Engineer: A phenylalanine on a helix marks the site on our target, a bacterial HxlR-family transcriptional regulator.

The target sequence: MEKYRSRCAINLAVEVFGDKWSLIIIRDMMFGGKRHFRELLQSDEKISSNILTDRLNMLEREGVISKDSDPEHKQKIIYRLTQKGIDLLPIIIQAVIWSFKYMPFDPEVNRHAKMIVEGGPEVLETVMQQLRKEHLKN

The starting antibody Fv: VH: EVQLVESGGGLVQPGGSLRLSCAASGLTLLIPPMSWVRQAPGKGLEWVSVFTIFEPPQNADSVKGRFTISRDNSKNTLYLQMNSLRAEDTAVYYCARLRSLGRLDVWGQGTTVTVSS VL: DIQMTQSPSSLSASVGDRVTITCRASQSDGDTLNWYQQKPGKAPKLLIYADDTLQSGVPSRFSGSGSGTDFTLTISSLQPEDFAIYYCQESNLSTYVTTFGPGTKVDIK

Co-folded model of the target and the binder:
């Protein structure tokens, strides 16, 4: 049985983050500082607990996130981005650029995202380094 | 090590304006949620404002319409613009980093604002 | 808006005493509760987050408990450096709107 529908690089990416929820979860971990199921459940897009559970399990299986579990306290399960997950940041930035060009974005909601985008490669690398510091174990 | 240093406090008359700064070291302010918290003389802690990247800023009702949180990425500095100041705004103002589960784990030393005739 | 109360507003205790401080929230909507210590002229310091999790570097004599609307900070054996004001705090996990309790002062008897 094939794990992926095809080995096309576009399809491989789509199978990991081509749904409506996976990049929203990653956004909230990168920019919202969210690490726990309770926090991730509070997305503006109103993800259900069943969908969140399924997506977190898939993202962990794909090596995008990792978790440390506390079997006595579910809210103490901590999710972190891996290096593979952090490498999604440039993709997310390009999605934001596309949305700024074609979509009815809210300028107030996005003013600080615009500053990251306009900061170019140097700002992007600074954000990448901070994500590594916050998420990767030393 | 992450450090936050507030500045810009001082004496100002009612109706005046003041801009507080929070300079960070050991942390880029591009990502983390950040908060301003104040403490009037002899009183408890009062949350003032929170900044996040992809959400509208949130302000306490007591300062809504008068205070604006913002950030200058080139200086790695968070700001609190305070307009239409009142005597009850007299306080020590702290900036703090907000982490998962709503905890404020790093605080600056505070800067003092006195609003007095 | 969530209203927070703390009890007692102040207490006097001796070194070695067990001290209990309570915090009550007006609503129970799954938000977590955090505890801070503040010494005179200093910024607050995080002690406990997520109701009962000890912040790194905080002595094990501090513990948190509770759920729903009622929460407790306990100092099992009070030390001279523990004389301070203690605040509870909650945040809305969607908006990060934050509320502090009024504080509990712990003095040397």
């Amino acid at each position: 049985m094939e794990k992926y529908r095809s080995r096309c690089a576009i399809n491989l990416a789509v199978e990991v983050f081509g749904d409506k929820w996976s990049l929203i979860i990653i956004r909230d971990m990168m920019f919202g500082g969210k690490r726990h199921f309770r926090e991730l459940l509070q997305s503006d897009e109103k993800i259900s607990s069943n969908i969140l559970t399924d997506r977190l399990n898939m993202l962990e299986r794909e090596g995008v996130i990792s978790k440390d579990s506390d079997p006595e306290h579910k809210q103490k399960i901590i999710y972190r981005l891996t290096q593979k997950g952090i490498d999604l940041l440039p993709i997310i930035i390009q999605a934001v650029i596309w949305s700024f060009k074609y979509m009815p974005f809210d300028p107030e909601v996005n003013r600080h995202a615009k500053m990251i985008v306009e900061g170019g490669p140097e700002v992007l690398e600074t954000v990448m380094q901070q994500l590594r510091k916050e998420h990767l174990k030393n | 090590e992450v450090q936050l240093v507030e500045s810009g406090g001082g004496l100002v008359q009612p109706g005046g304006s003041l801009r507080l700064s929070c300079a960070a070291s050991g942390l880029t302010l591009l990502i983390p949620p950040m908060s301003w918290v104040r403490q009037a003389p002899g009183k408890g802690l009062e949350w003032v404002s929170v900044f996040t990247i992809f959400e509208p800023p949130q302000n306490a009702d007591s300062v809504k319409g008068r205070f604006t949180i913002s950030r200058d990425n080139s200086k790695n500095t968070l700001y609190l613009q305070m307009n239409s100041l009142r005597a009850e705004d007299t306080a020590v103002y702290y900036c703090a980093r907000l982490r998962s589960l709503g905890r404020l784990d790093v605080w600056g030393q505070g800067t003092t604002v006195t609003v007095s005739s | 808006d969530i209203q927070m109360t703390q009890s007692p507003s102040s207490l006097s205790a001796s070194v070695g005493d067990r001290v209990t401080i309570t915090c009550r929230a007006s609503q129970s909507d799954g938000d977590t509760l955090n505890w801070y210590q503040q010494k005179p002229g200093k910024a607050p310091k995080l002690l406990i987050y997520a109701d009962d999790t000890l912040q790194s570097g905080v002595p094990s004599r501090f513990s948190g408990s509770g759920s729903g609307t009622d929460f407790t900070l306990t100092i099992s054996s009070l030390q001279p450096e523990d004389f301070a004001i203690y605040y509870c705090q909650e945040s809305n996990l969607s908006t990060y709107v934050t509320t502090f309790g009024p504080g509990t002062k712990v003095d040397i008897k």

Analyst: All structures and binding outcomes here are computed rather than measured. Binder residues carry HC or LC for heavy or light chain, numbered sequentially along each; unprefixed residues are the target's.

Engineer: HC S100 rests against R35, LC L93 against R38, and LC S94 hydrogen-bonds to Q42's backbone. Will HC S100N with LC L93M and LC S94H bind worse?

Analyst: Yes, far worse, by prediction. No reliable pose emerges to explain why.

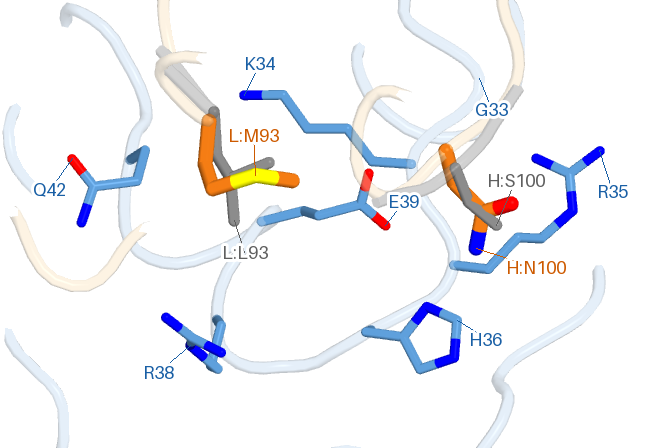
HC S100N and LC L93M overlaid on the earlier pose near R35 and R38, with old side chains gray, new ones orange and target residues blue. Each close-up shows one of several predicted models, with close polar atoms joined by dashes; the text counts only contacts that most of the models share.

Engineer: HC P57 grazes E108 and R111, and LC D51 grazes Q75. True or false: HC P57T with LC D51E would favor binding.

Analyst: True, with a large predicted gain, making this the running best. HC T57 stays peripheral, while LC E51 forms a salt bridge with R38, probably through glutamate's longer reach. Hydrogen bonds to Q130 and R38 appear elsewhere.

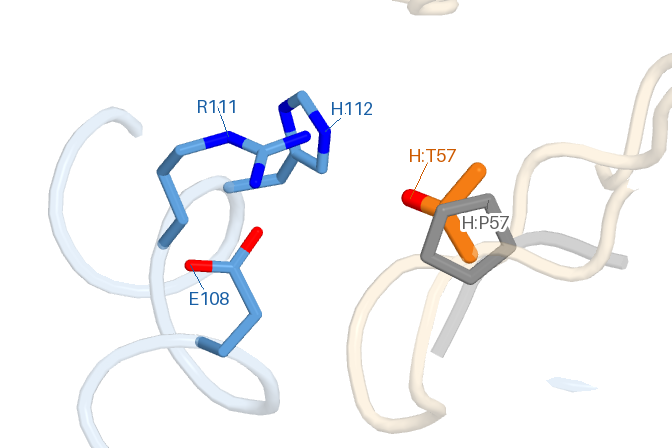
HC P57T beside E108, R111 and H112.

Engineer: HC L30 contacts V123 and V127, LC S56 brushes E72, and LC S94 bonds to Q42. How would HC L30K, LC S56N and LC S94D fare?

Analyst: Likely far worse, with no dependable pose. Lysine among valines or aspartate near D44 could be responsible.

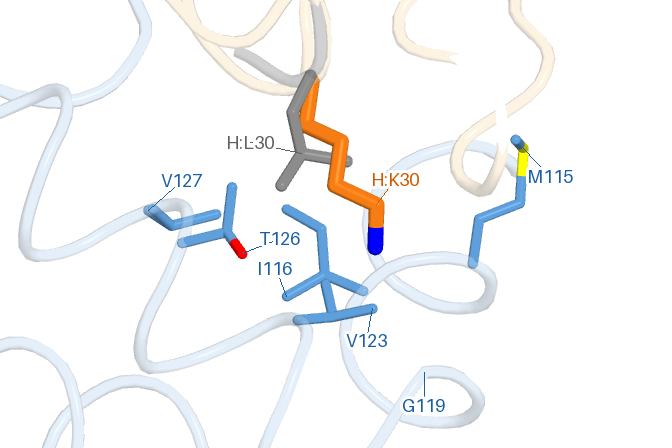
HC L30K among I116, V123 and V127.

Engineer: HC T52 skims H112, and LC S94 retains its Q42 bond. Should I prioritize HC T52V with LC S94K?

Analyst: Yes, predicted binding rises greatly, and both carry forward. HC V52 brushes F31 and G32; LC K94 lies along Q42. Its positive charge may suit nearby D44, though neither mutation is isolated.

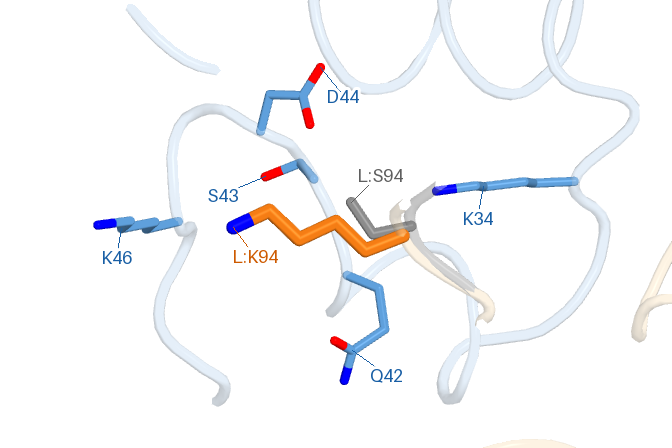
LC S94K near Q42 and D44.

Engineer: HC I53 nestles among F31, H112, A113 and I116; HC T57 skims E108, R111 and H112. Will HC I53L with HC T57V bind worse?

Analyst: No, about equally in the model, so neither is kept. HC L53 loses A113 and HC V57 has no stable contact. Leucine apparently preserves enough hydrophobic packing.

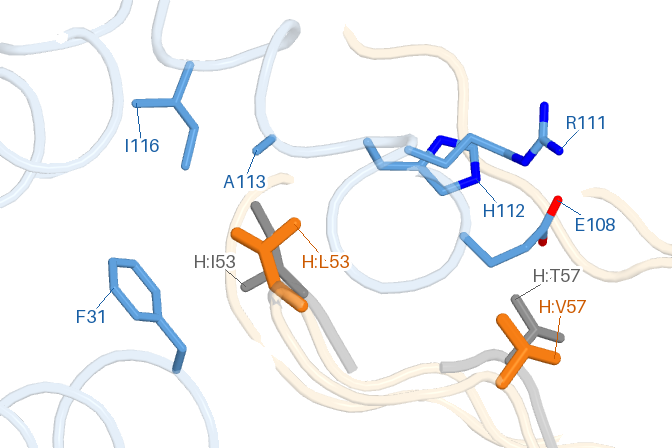
HC I53L and HC T57V near F31, E108 and H112.

Engineer: HC P33 sits against G32, and HC I53 in that F31 pocket. True or false: HC P33S with HC I53N would favor binding.

Analyst: False; predicted binding falls sharply. HC S33 only grazes F31. HC N53 hydrogen-bonds to H112 and F31's backbone but loses A113 and I116, suggesting the bonds cannot repay the lost packing.

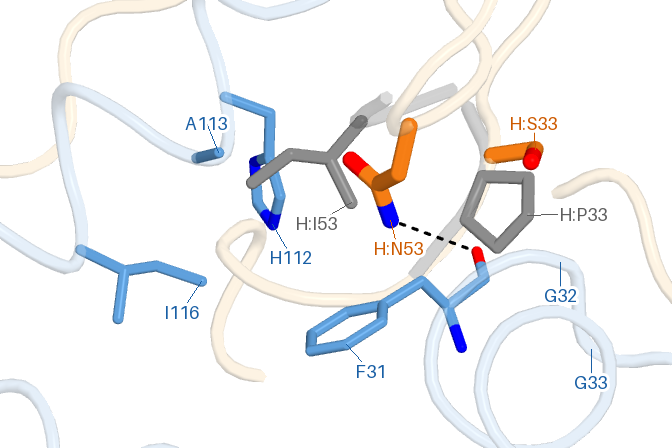
HC I53N and HC P33S around F31, G32 and H112.

Engineer: HC L30 meets T126 and V127, HC V52 brushes F31 and G32, and LC D31's backbone bonds to R38. How would HC L30W, HC V52W and LC D31N fare?

Analyst: Likely far worse. HC W30 reaches M115 and I116, HC W52 presses against F31 and G32, and LC N31 keeps the bond. Neighbors lose contact with T126 and L131, so the added bulk may displace the first heavy-chain loop.

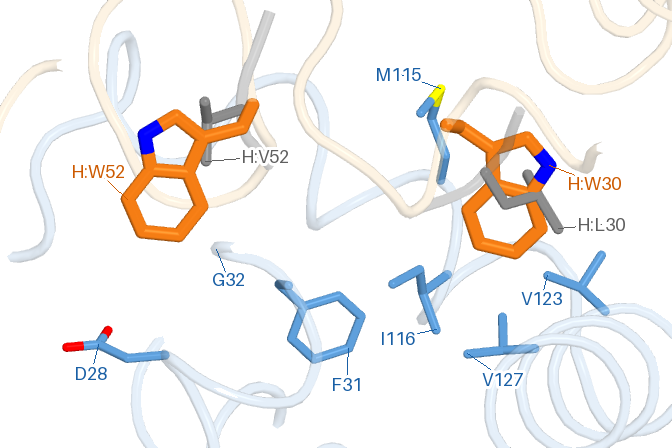
HC L30W and HC V52W near F31, M115 and V127.

Engineer: HC P33 contacts G32, HC S100 contacts R35, and HC L101 contacts H36 and E39. Should I prioritize HC P33A, HC S100G and HC L101I?

Analyst: No, expected binding drops steeply. HC A33 disengages, HC G100 trades R35 for backbone bonds with G32 and G33, and HC I101 keeps only E39 packing. Lost packing or a floppier loop may contribute.

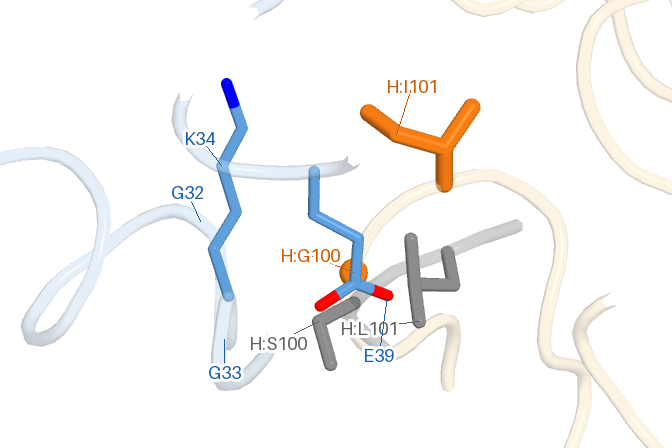
HC L101I and HC S100G near G32, G33 and E39, with the old binder overlaid on the new pose.

Engineer: HC I53 occupies the F31 pocket, and HC E55 lies near the like-charged D28 and D44. Will HC I53T with HC E55V bind worse?

Analyst: No, the prediction is about equal. HC T53 holds only F31 and A113, while HC V55 grazes E108, V109 and H112. Relieved repulsion may offset reduced packing.

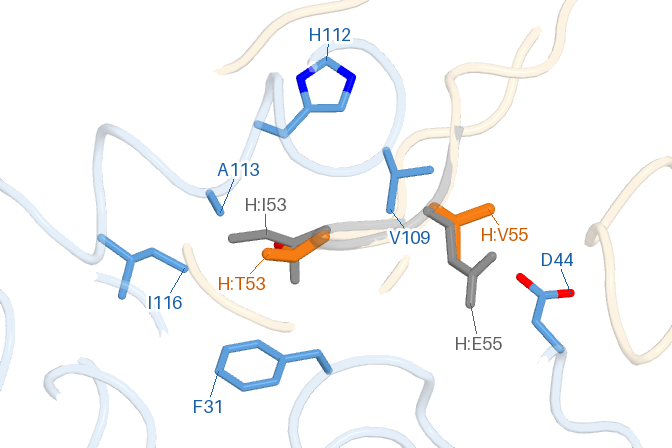
HC I53T and HC E55V near F31, D44 and A113.

Engineer: HC F51 leans on H112, alongside HC I53 in the pocket. True or false: HC F51W with HC I53E would favor binding.

Analyst: False; modelled binding weakens. HC W51 retains H112. HC E53 bonds to A113's backbone but loses I116, and burying its charge is probably costly.

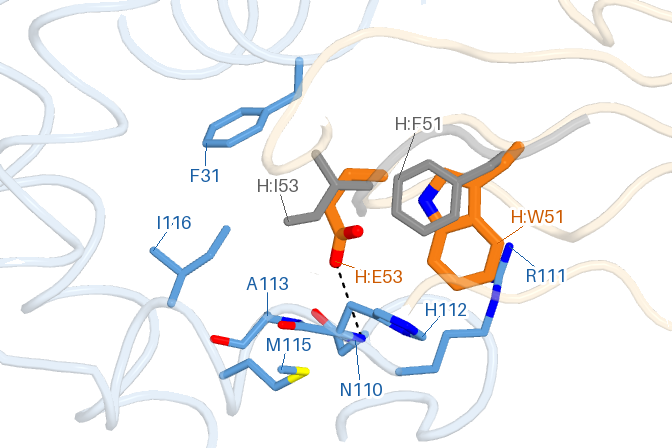
HC I53E and HC F51W around F31, H112 and A113.

Engineer: HC P32 grazes E134, HC E55 faces D28 and D44, and LC D31 bonds to R38. How would HC P32T, HC E55Q and LC D31Y fare?

Analyst: Likely better, and this mutant becomes the running best. HC T32 hydrogen-bonds to Q130, HC Q55 sheds the repulsion, and LC Y31 keeps the backbone bond. The new bond and charge removal may both help.

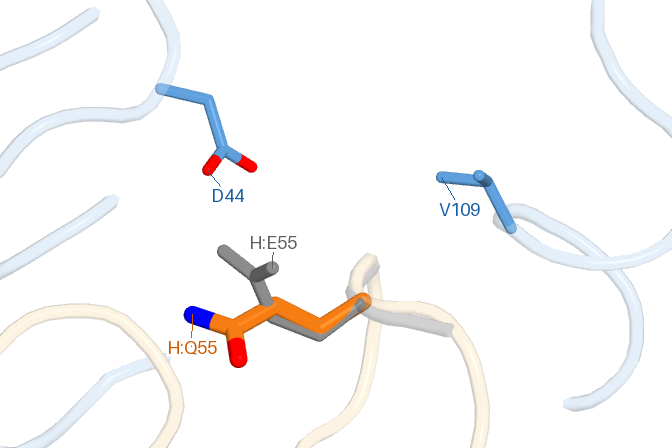
HC E55Q near D44 and V109.

Engineer: HC I53 fills the pocket, HC L101 meets H36, R38 and E39, and LC T32 skims R38. Should I prioritize HC I53L, HC L101E and LC T32V?

Analyst: No particular reason; predicted binding is about unchanged. HC L53 keeps the pocket contacts and LC V32 rests against R38. HC E101 pairs with R38 but approaches E39, so attraction and repulsion may cancel.

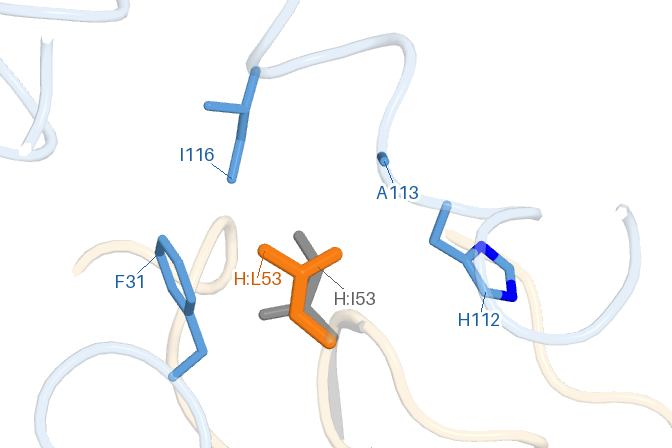
HC I53L among F31, H112, A113 and I116.

Engineer: HC F51 contacts H112, and LC L93 lies across R38, E39 and Q42. Will HC F51L with LC L93Y bind worse?

Analyst: No, about equally, as computed. Both preserve those contacts. LC Y93 adds a hydrogen bond to R38 while LC Y31 loses one, perhaps an even trade.

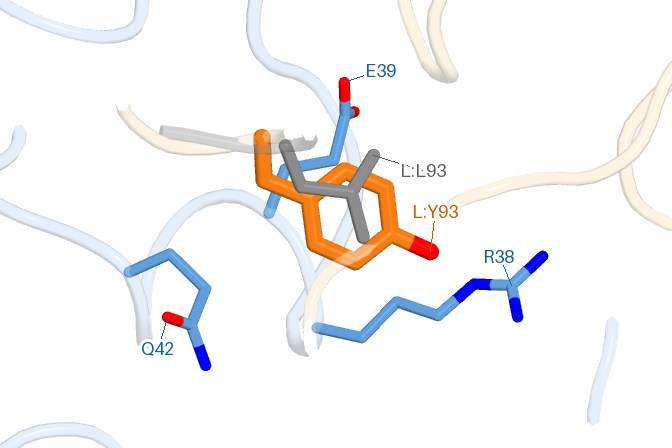
LC L93Y beside R38, E39 and Q42.

Engineer: HC S100 meets R35, HC L101 spans H36, R38 and E39, and LC G30 brushes Q42. True or false: HC S100P, HC L101S and LC G30M would favor binding.

Analyst: False; a large loss is predicted. HC P100 shifts to G33, HC S101 retains only its backbone bond to E39, and LC M30 reaches Q42. Proline may distort the loop, and serine may be too short to pack.

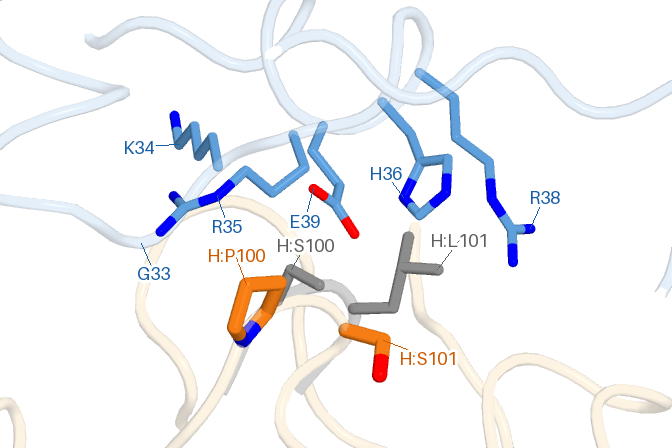
HC S100P and HC L101S near G33, R35 and E39.

Engineer: HC F54 contacts F31, V96 and A113, while HC Q55 skims E108 and V109. How would HC F54R with HC Q55Y fare?

Analyst: Likely far worse. HC R54 pairs with D28 but approaches positive R27, and HC Y55 meets D44. Packing against V96, A113 and I116 thins out, probably outweighing the salt bridge.

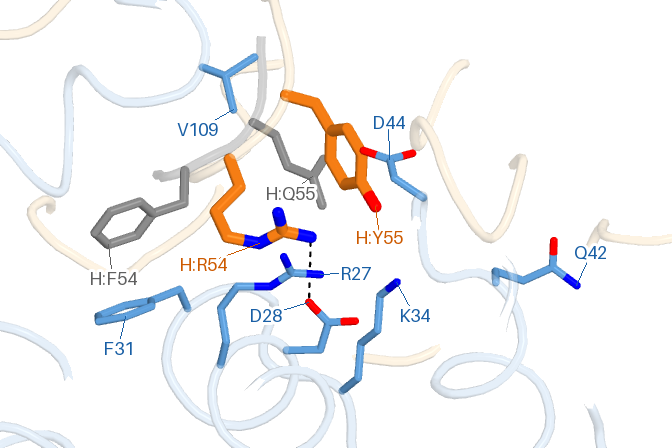
HC F54R and HC Q55Y near R27, D28, F31 and D44.

Engineer: With HC I53 in the pocket and LC T32 grazing R38, should I prioritize just HC I53L and LC T32V?

Analyst: Not particularly; expected binding holds steady. HC L53 retains F31 and H112, and LC V32 settles against R38. These conservative swaps seem tolerated.

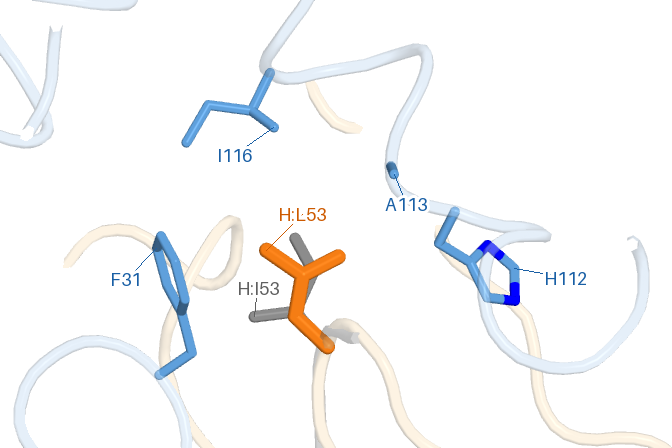
HC I53L beside F31, H112, A113 and I116.

Engineer: HC L30 contacts M115, I116, V123, T126 and V127; HC P56 meets V109; LC K94 meets Q42. Will HC L30Q, HC P56R and LC K94R bind worse?

Analyst: No, predicted binding is similar. HC Q30 keeps only I116 and V127, but salt bridges from HC R56 to D106 and LC R94 to D44 may compensate.

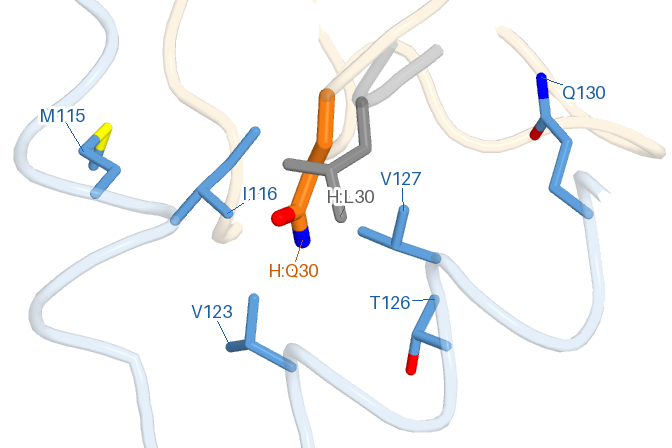
HC L30Q among I116, V123 and V127.

Engineer: Which design is best overall?

Analyst: The one carrying HC P32T, HC T52V, HC E55Q, HC P57T, LC D31Y, LC D51E and LC S94K. It has a confidently modelled interface and far better predicted binding than the start.

Its sequence: VH: EVQLVESGGGLVQPGGSLRLSCAASGLTLLITPMSWVRQAPGKGLEWVSVFVIFQPTQNADSVKGRFTISRDNSKNTLYLQMNSLRAEDTAVYYCARLRSLGRLDVWGQGTTVTVSS VL: DIQMTQSPSSLSASVGDRVTITCRASQSDGYTLNWYQQKPGKAPKLLIYAEDTLQSGVPSRFSGSGSGTDFTLTISSLQPEDFAIYYCQESNLKTYVTTFGPGTKVDIK

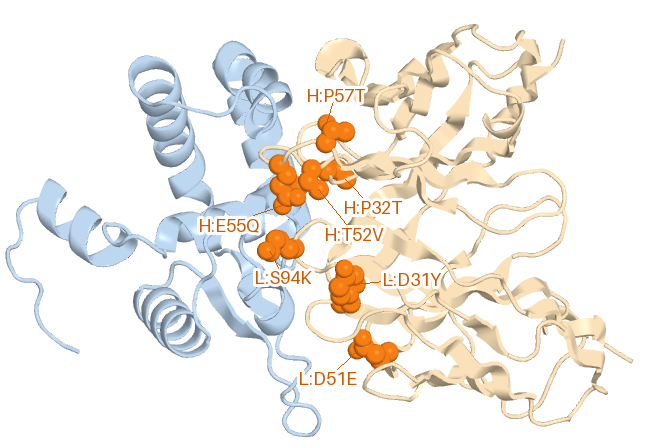
The final complex, with the target pale blue, the binder pale orange and mutated side chains as orange spheres.

Engineer: What does this target want from a binder?

Analyst: The predictions favor hydrophobic side chains around F31 and V127: aliphatic at HC 30, HC 31 and HC 53, and phenylalanine at HC 54. Around that core, they favor glutamate at LC 51 for R38, aspartate at LC 52 for K76, a positive residue at LC 94, a neutral one at HC 55, and a hydrogen-bonding partner for Q130 at HC 32. They also favor keeping HC S100 and a side chain at HC 101 that reaches H36.

Mutations come in groups, so individual preferences are inferences. On that basis, the predictions favor avoiding charge at HC 30, HC 53 and HC 54, tryptophans at HC 30 and HC 52, and trades of core packing for hydrogen bonds.